# Fitting a minibinder to the sheet edge of a dynein light chain

A phenylalanine in a loop at the edge of a β-sheet is the landmark of this site on a dynein light chain from Opisthorchiidae. The binder is a miniprotein of 89 residues. All structures and binding effects described here come from computation, and none has been measured.

Target sequence: MSEQNATVKVCDMNEQKKSKVVQLAQEAVSRFNSSKEIAGYLKTKLEEAYEGNWHCIVGRDFGSKISQEEGNFIFFYIGDRAFQMYKFG

Starting binder: VRYERRAAPVVDPESGVELLSFTVAEADGRVLVVAEVRRTDLDASARAVERYAREAARRLGAPRVTGMNAINVDDDGERYPVFTVFFSR

In silico complex, binder last:
């Protein structure tokens, strides 16, 4: 449905990983309402699918500045909820 | 090498901004700083976070900012900005 569409603002990932991350985020919002629970679910799922330490921040975005990023970073919206996910390490 | 450090709350004397948490991680010449800030003037908060993050990253050999973002996290009806700053050599 239309509420599941993601609007990607910044992405430094290949298309396969980008699609997986967005799919996991769509699943998370269908299962949980809390930003904390959504972020935890995403961290768990990303670390199951990919190597490394993943960091997930979920919330209601407000006018933020986003600069150039390096490797395995994505920032996108589903509805009014912002998702920032990245691998570090 | 990876570092994670949680600092006690710090009040920036220049701006009066209160950093509620400040964590620093380092890997392969890259540094990641994540800071939670007591809700206040967003521009002042960004400048304070960047100043402290640059100091930490410079000490770790990664003085070049490669990204910065802020997300307003919604945690049980409380909203506060979380800043993420990325560095490299």
């Amino acid at each position: 449905m239309s509420e599941q569409n993601a609007t990607v603002k910044v992405c430094d990932m290949n298309e396969q990983k980008k699609s997986k991350v967005v799919q996991l985020a769509q699943e998370a919002v269908s299962r949980f309402n809390s930003s904390k629970e959504i972020a935890g679910y995403l961290k768990t799922k990303l670390e199951e699918a990919y190597e490394g330490n993943w960091h997930c921040i979920v919330g209601r975005d407000f006018g933020s500045k986003i600069s150039q990023e390096e490797g395995n970073f994505i920032f996108f919206y589903i509805g009014d909820r912002a998702f920032q996910m990245y691998k570090f390490g | 090498v990876r570092y994670e450090r949680r600092a006690a709350p710090v009040v920036d004397p220049e701006s009066g901004v209160e950093l509620l948490s400040f964590t620093v991680a380092e890997a392969d010449g890259r540094v990641l700083v994540v800071a939670e800030v007591r809700r206040t003037d967003l521009d002042a908060s960004a400048r304070a976070v960047e100043r402290y993050a640059r100091e930490a990253a410079r000490r770790l050999g990664a003085p070049r900012v490669t990204g910065m973002n802020a997300i307003n996290v919604d945690d049980d009806g409380e909203r506060y900005p979380v800043f993420t700053v990325f560095f490299s050599r």

The landmark is target Phe62, which meets binder Leu42, Asn72 and Pro81. The binder's third strand runs alongside it, while the other strands cover target Tyr86 and Phe88. Each candidate carries mutations in the template, meaning the best binder up to that point, and is compared with it.

## The hydrophobic face

The first candidate combines Leu32Lys, Leu42Val, Asp74Tyr and Ser88Lys, and is predicted to bind much worse. In the template, Leu32 lies against target Tyr86 and Phe88, and Leu42 against target Phe62, while the other two positions contribute little. The candidate has no reliable pose, so the cause cannot be traced.

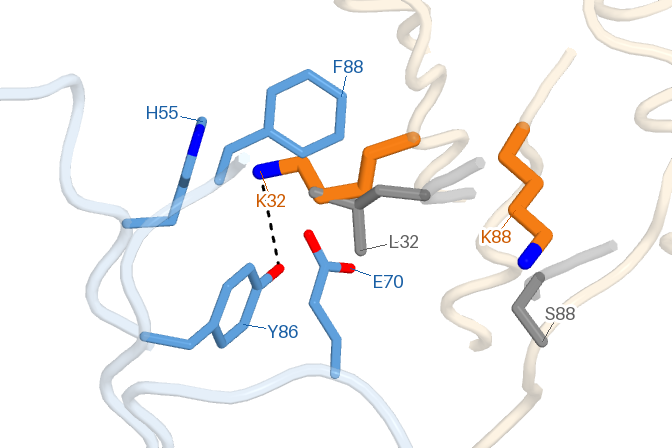
Leu32Lys and Ser88Lys with target His55, Glu70, Tyr86 and Phe88, showing old side chains in gray, new ones in orange and target residues in blue. In every panel, a dashed line is a polar contact in that particular model; the text counts only contacts that most of the models share.

With Glu4Asp, Arg30Met, Ala70Phe and Ile71Thr, predicted binding is worse. Methionine cannot reproduce Arg30's salt bridge to target Glu70. Threonine offers less hydrophobic surface than Ile71, which rests on target Ile57, Gly59 and Phe75. Either could matter, but the new pose is too uncertain to tell.

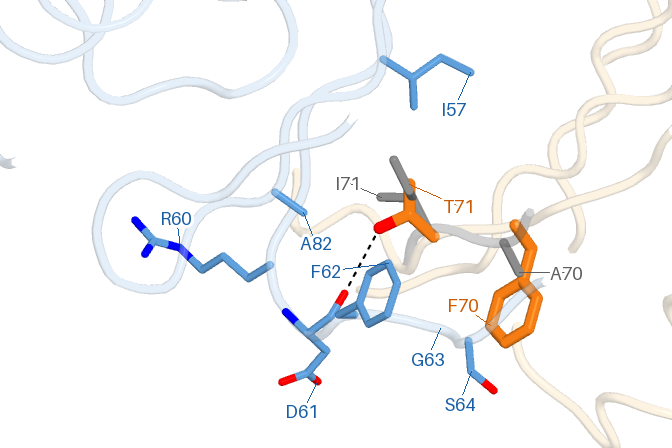
Ile71Thr and Ala70Phe near target Ile57, Phe62 and Ser64.

Ala70Trp with Ile71Arg is also predicted to bind worse. No dependable pose emerges. Arginine would bring charge to a hydrophobic patch, and tryptophan may crowd a spot where alanine only grazes target Asp61, Phe62 and Ser64.

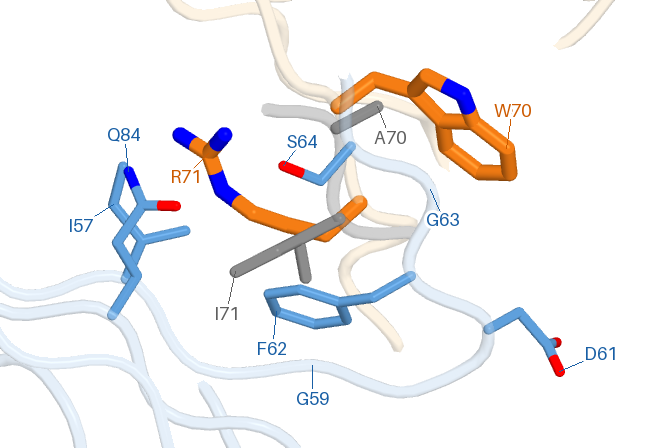
Ile71Arg and Ala70Trp near target Ile57, Gly59 and Phe62.

## The strand along target Arg60 to Ser64

The pair Asn69Thr and Asn72Glu is predicted to bind better and becomes the template. Thr69 keeps the hydrogen bond to target Gln84 and the contact with target Ile66, and now nestles against target Ser64 instead of hydrogen bonding to it. Glu72 retains the backbone bond to target Arg60 and the contact with target Phe62.

Binder Arg79 no longer sits close to the like-charged target Arg60, and binder Tyr3 gains a bond to the backbone of target Phe88. Reduced repulsion may help, as may threonine's preference for strands.

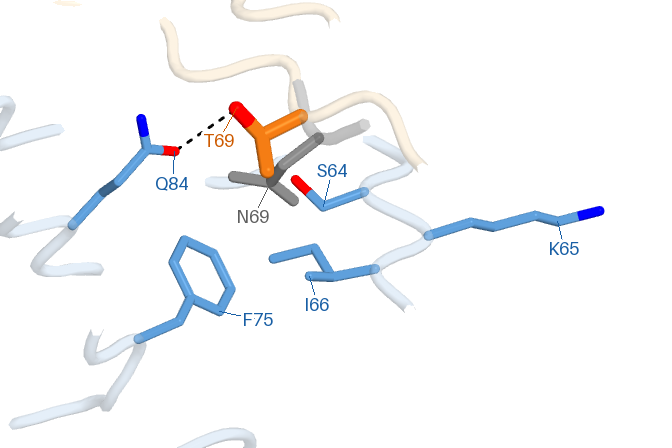
Asn69Thr among target Ser64, Ile66 and Gln84.

Next come Glu72Asp and Asp75Gln, which are predicted to bind worse. Asp72 makes the same contacts as glutamate, but neutral Gln75 touches target Lys36 without Asp75's salt bridge. That loss is a plausible cause, although binder Tyr3 also gives up its new bond.

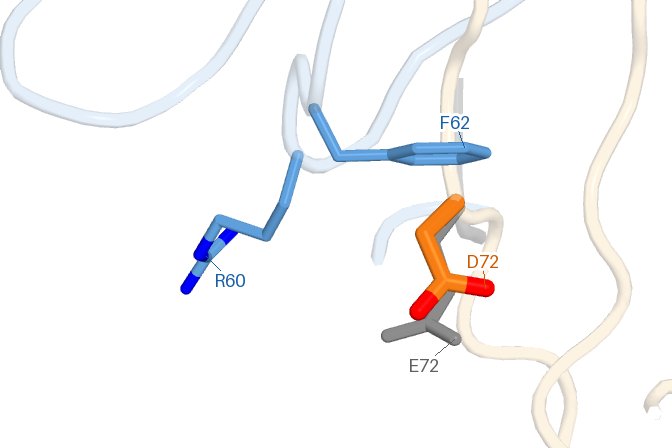
Glu72Asp beside target Arg60 and Phe62.

Val34Ile and Ala70Pro give a candidate predicted to bind better, and both are kept. Pro70 preserves the backbone bond with target Phe62 and, in place of a hydrogen bond to target Ser64, fits its ring against target Gly63 and Ser64. Its rigidity may steady this stretch. Ile34, like valine, only brushes the target, while binder Tyr3 shifts to bond with target Asn53 and His55.

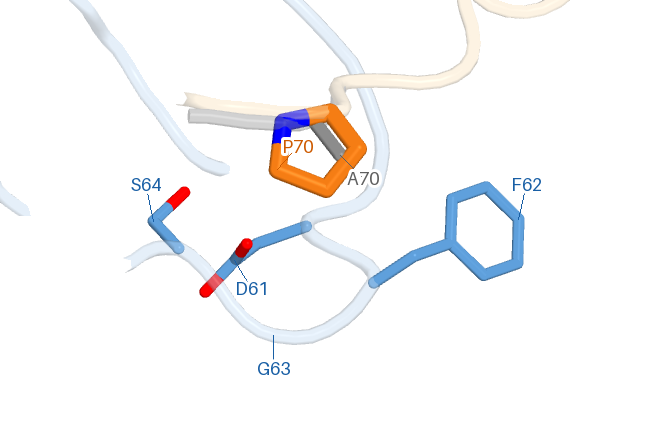
Ala70Pro beside target Phe62, Gly63 and Ser64.

Introducing Arg30Gln and Glu72Tyr makes predicted binding much worse. The pose is unresolved, but both mutations remove a charge that seems suited to its surroundings: Arg30 pairs with target Glu70, and Glu72 lies by target Arg60.

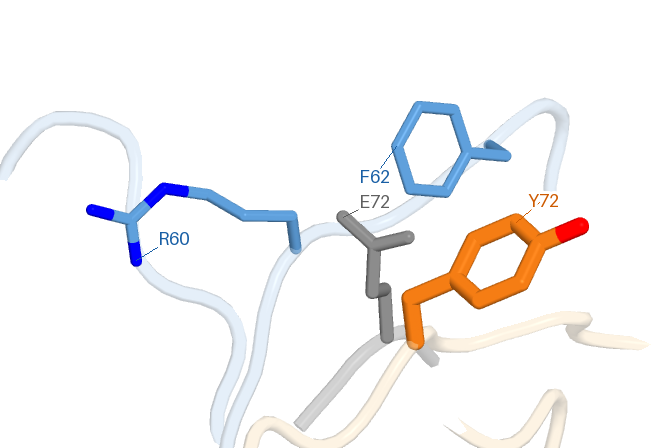
Glu72Tyr beside target Arg60 and Phe62.

A candidate with Leu32Ile, Ile71Val, Val73Ile and Asp74Gln is predicted to bind much worse. The template's Leu32 covers target His55, Tyr86 and Phe88, and Ile71 reaches target Ile57, Gly59, Phe75 and Gln84, while positions 73 and 74 make only glancing contact. Even conservative swaps could spoil this fit, though there is no trustworthy pose to confirm it.

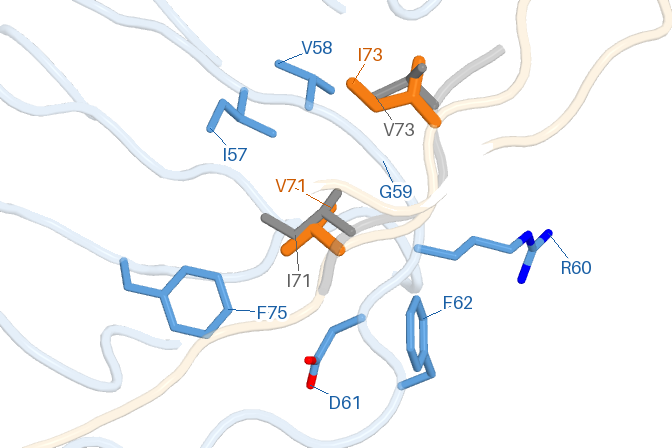
Ile71Val and Val73Ile near target Ile57, Gly59 and Phe75.

## Backbone pairing and the sheet behind it

Ala25Gly plus Met68Val is predicted to bind better, making a new template. Gly25 gives up most of alanine's contact with target Phe88, and Val68 keeps the backbone bond to target Lys65. Hydrogen bonds appear from binder Thr66 to target Ser67 and from binder Tyr80 to target Lys36. Since neither mutated residue adds a contact, the benefit may be indirect, perhaps from valine favoring an extended strand.

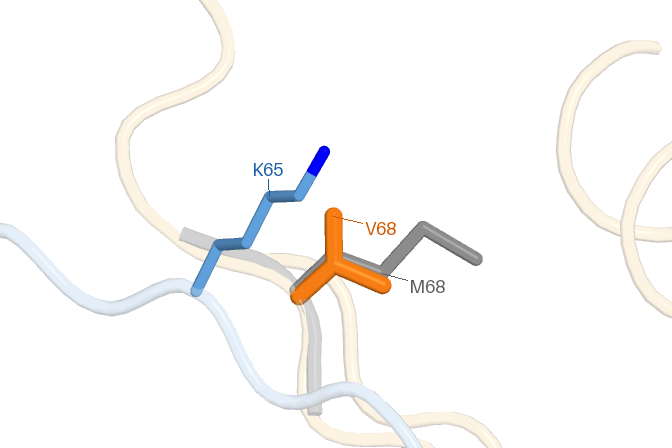
Met68Val beside target Lys65.

Together, Val68Ile, Asp74Gln, Val82Pro and Phe83Val are predicted to bind much worse. In the template, Val68 pairs with the backbone of target Lys65, Asp74 with that of target Ser35 and Lys36, and Phe83 touches target Phe62. No credible pose is found. One suspect is Pro82, which lacks the amide hydrogen used in sheet bonding and could distort the fourth strand.

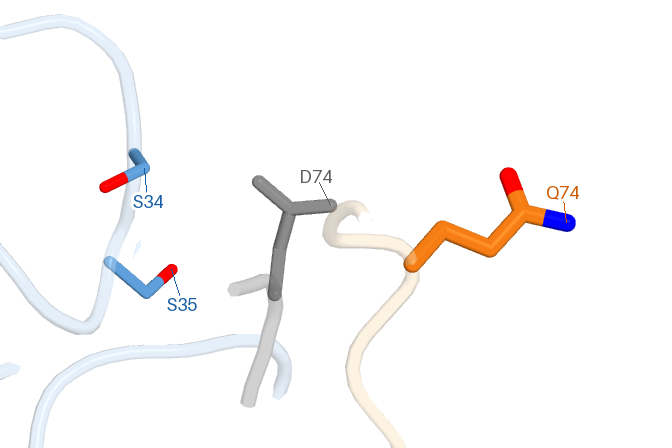
Asp74Gln near target Ser34 and Ser35, with the variant laid onto the template's pose.

For Leu32Val with Pro70Val, the prediction is worse binding. The shorter Val32 no longer reaches target His55. Val70 adds a backbone bond with target Gly63 but loses proline's snug contact with target Gly63 and Ser64. Binder Asp74 and Tyr80 also lose their bonds to the target's Ser35–Lys36 helix, so the losses apparently outweigh the gains.

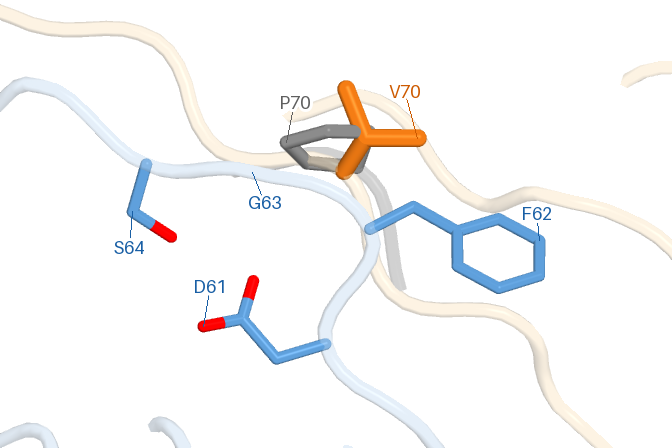
Pro70Val beside target Phe62, Gly63 and Ser64.

## The loop around target Glu70

The set Leu32Lys, Thr40Ser, Thr66Tyr and Pro81Trp is predicted to bind better and is carried forward. Lys32 still lies across target Tyr86 and Phe88, and adds a salt bridge to target Glu70. Lysine suits such a border, with a hydrocarbon stem for the rings and a charged tip for the acid. Its presence in the first candidate shows how little a group's outcome says about one member.

Tyr66 keeps threonine's bonds to target Ser67, spreads over target Ile66, Gln68 and Glu70, and hydrogen bonds to that glutamate. Trp81 touches target Phe62 as proline did, and Ser40 stays clear of the target. The richer network around target Glu70 probably explains the gain.

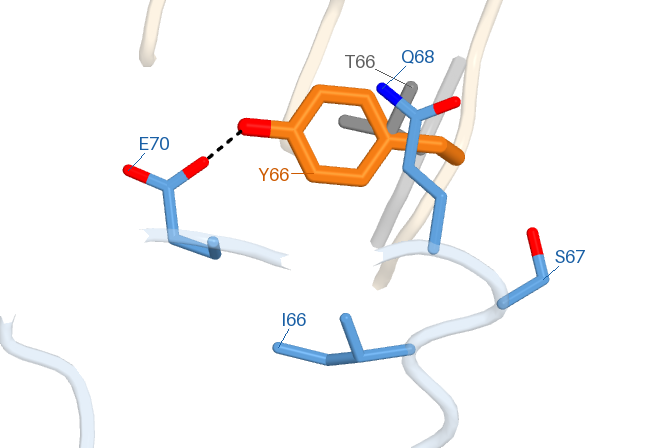
Thr66Tyr against target Ile66, Ser67, Gln68 and Glu70.

Lys32Tyr, Tyr66Arg, Val68Ile and Glu72Phe yield much worse predicted binding. Tyr32 keeps target Tyr86 but loses target Phe88 and the salt bridge. Arg66 holds on to target Ser67 without replacing the ring's contacts. Ile68 and Phe72 preserve their predecessors' contacts, which points toward positions 32 and 66 without settling the matter.

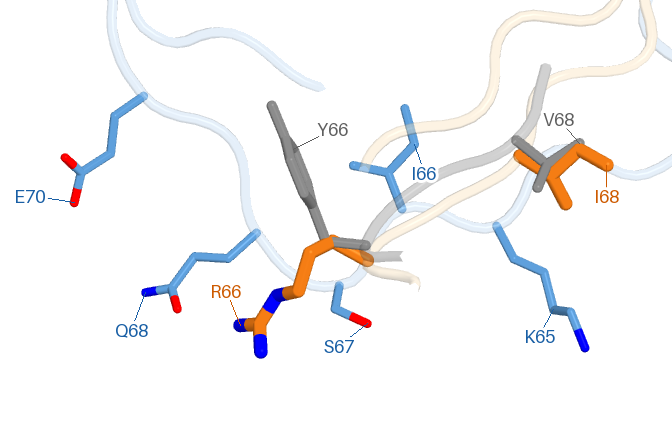
Tyr66Arg and Val68Ile along target Lys65 to Glu70.

The candidate carrying Arg30Asn, Val31Ile, Pro70Met and Val73Met is predicted to bind much worse. Its placement is uncertain. Asparagine lacks the reach and charge with which Arg30 engages target Glu70 and the backbone of target Glu69, and flexible methionine may be a poor stand-in for Pro70's ring. The two valines had only skimmed the target.

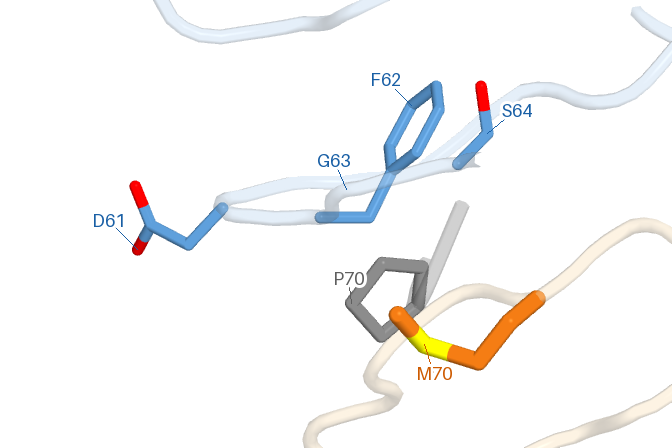
Pro70Met beside target Phe62, Gly63 and Ser64.

## The margins of the site

Predicted binding is much worse with Val31Phe and Glu72Trp. Val31 scarcely reaches target Phe88, while Glu72 sits by target Arg60 and Phe62. Added bulk or lost charge could be responsible, but the modelled complex is too uncertain to say.

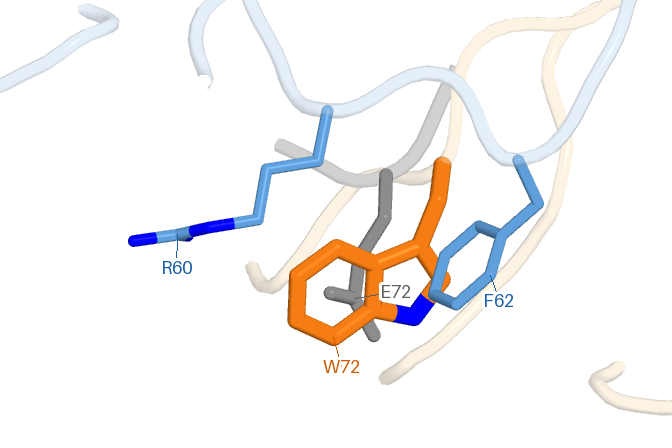
Glu72Trp beside target Arg60 and Phe62.

Gly25Leu and Ser88Tyr are likewise predicted to bind much worse, and yield no clear pose. Both replace small residues that lie just within reach of the target, at its Phe88 and Gln68 respectively. Light contact need not mean there is room for a large side chain.

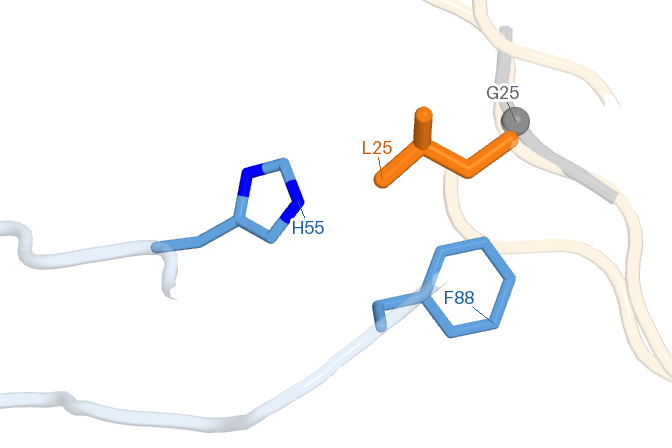
Gly25Leu near target His55 and Phe88, with the variant laid onto the template's pose.

The combination of Tyr3Leu and Ser88Ala is predicted to bind much worse. Neither position holds a firm target contact in this template or in the candidate. Binder Lys32 and Tyr66 loosen their hold on the target's Ile66–Glu70 loop, but the contacts do not reveal why.

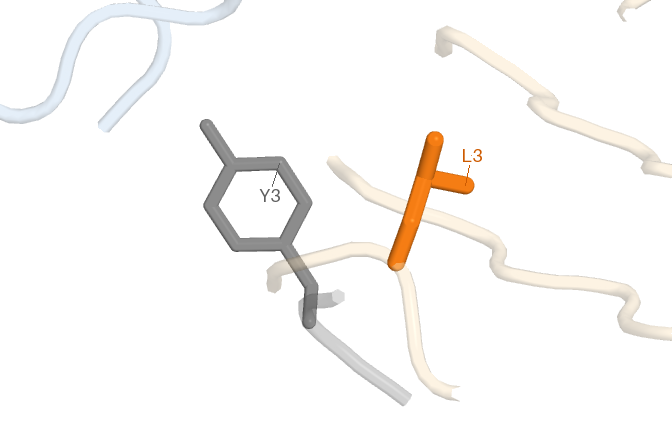
Tyr3Leu, with the old binder laid onto the new pose and no target residue close enough to draw.

Leu42Lys with Tyr66Leu gives much worse predicted binding. Lys42 still touches target Phe62 and even adds a hydrogen bond to its backbone. Leu66 retains the bonds to target Ser67 but loses tyrosine's contacts with target Ile66, Gln68 and Glu70. As with arginine here, backbone bonding alone seems insufficient.

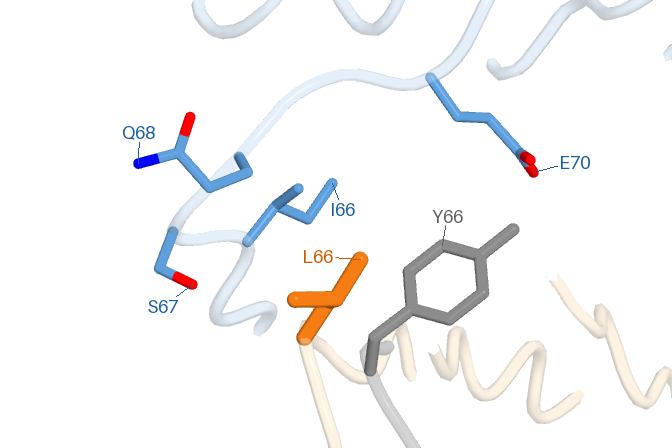
Tyr66Leu beside target Ile66, Ser67, Gln68 and Glu70.

Arg64Lys and Phe86Val are predicted to bind much worse. The template's Arg64 hydrogen bonds to target Gln68, and its Phe86 lies against target Ile66, Glu70 and Phe73. Both replacements are shorter and may fall short of these partners, though no reliable pose shows it.

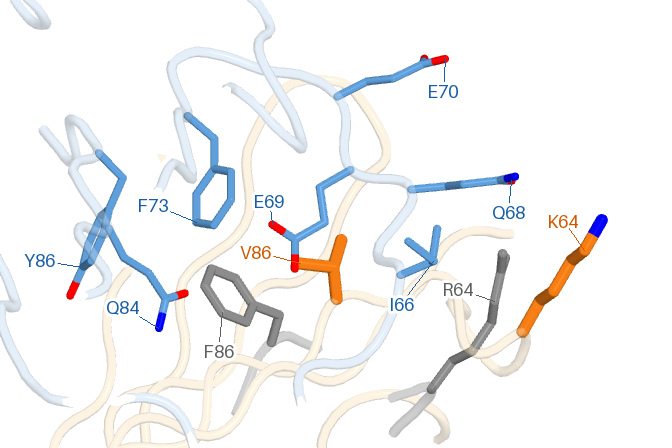
Phe86Val and Arg64Lys near target Ile66, Gln68, Glu70 and Phe73.

## The whole interface

The best design carries Ala25Gly, Leu32Lys, Val34Ile, Thr40Ser, Thr66Tyr, Met68Val, Asn69Thr, Ala70Pro, Asn72Glu and Pro81Trp. It is predicted to bind much better than the starting binder, with a confidently modelled interface.

Final binder: VRYERRAAPVVDPESGVELLSFTVGEADGRVKVIAEVRRSDLDASARAVERYAREAARRLGAPRVYGVTPIEVDDDGERYWVFTVFFSR

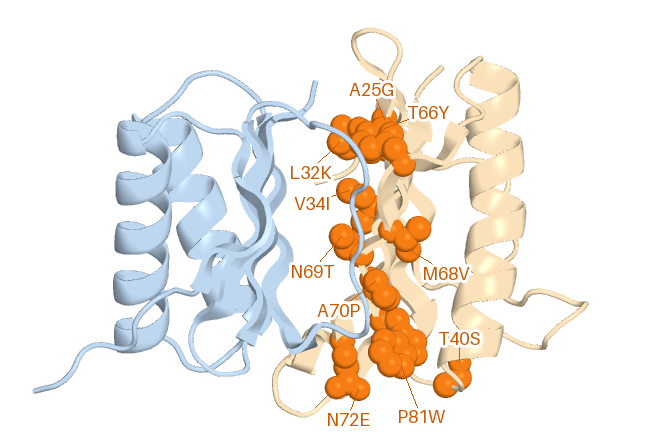
The final complex, with the target in pale blue, the binder in pale orange and side chains that differ from the start as orange spheres.

No mutation was tried alone, so each preference is an inference. The predictions favor a binder strand whose positions 66, 68, 70 and 72 pair with the backbone of target Ser67, Lys65, Phe62 and Arg60. Along it, they favor tyrosine at 66, compact β-branched residues at 68 and 69, proline at 70, hydrophobic isoleucine at 71 and glutamate at 72.

Around that strand, the favored design matches charges, with Arg30 and Lys32 at target Glu70 and Asp75 at target Lys36. Binder Leu42 and Trp81 flank target Phe62, and binder Phe86 covers target Ile66 and Phe73.

The predictions argue against neutralizing those salt bridges, replacing Ile71, or removing the rings at binder positions 66 and 86. They also disfavor aromatic side chains at binder positions 70 and 72, and added bulk at 25 and 88.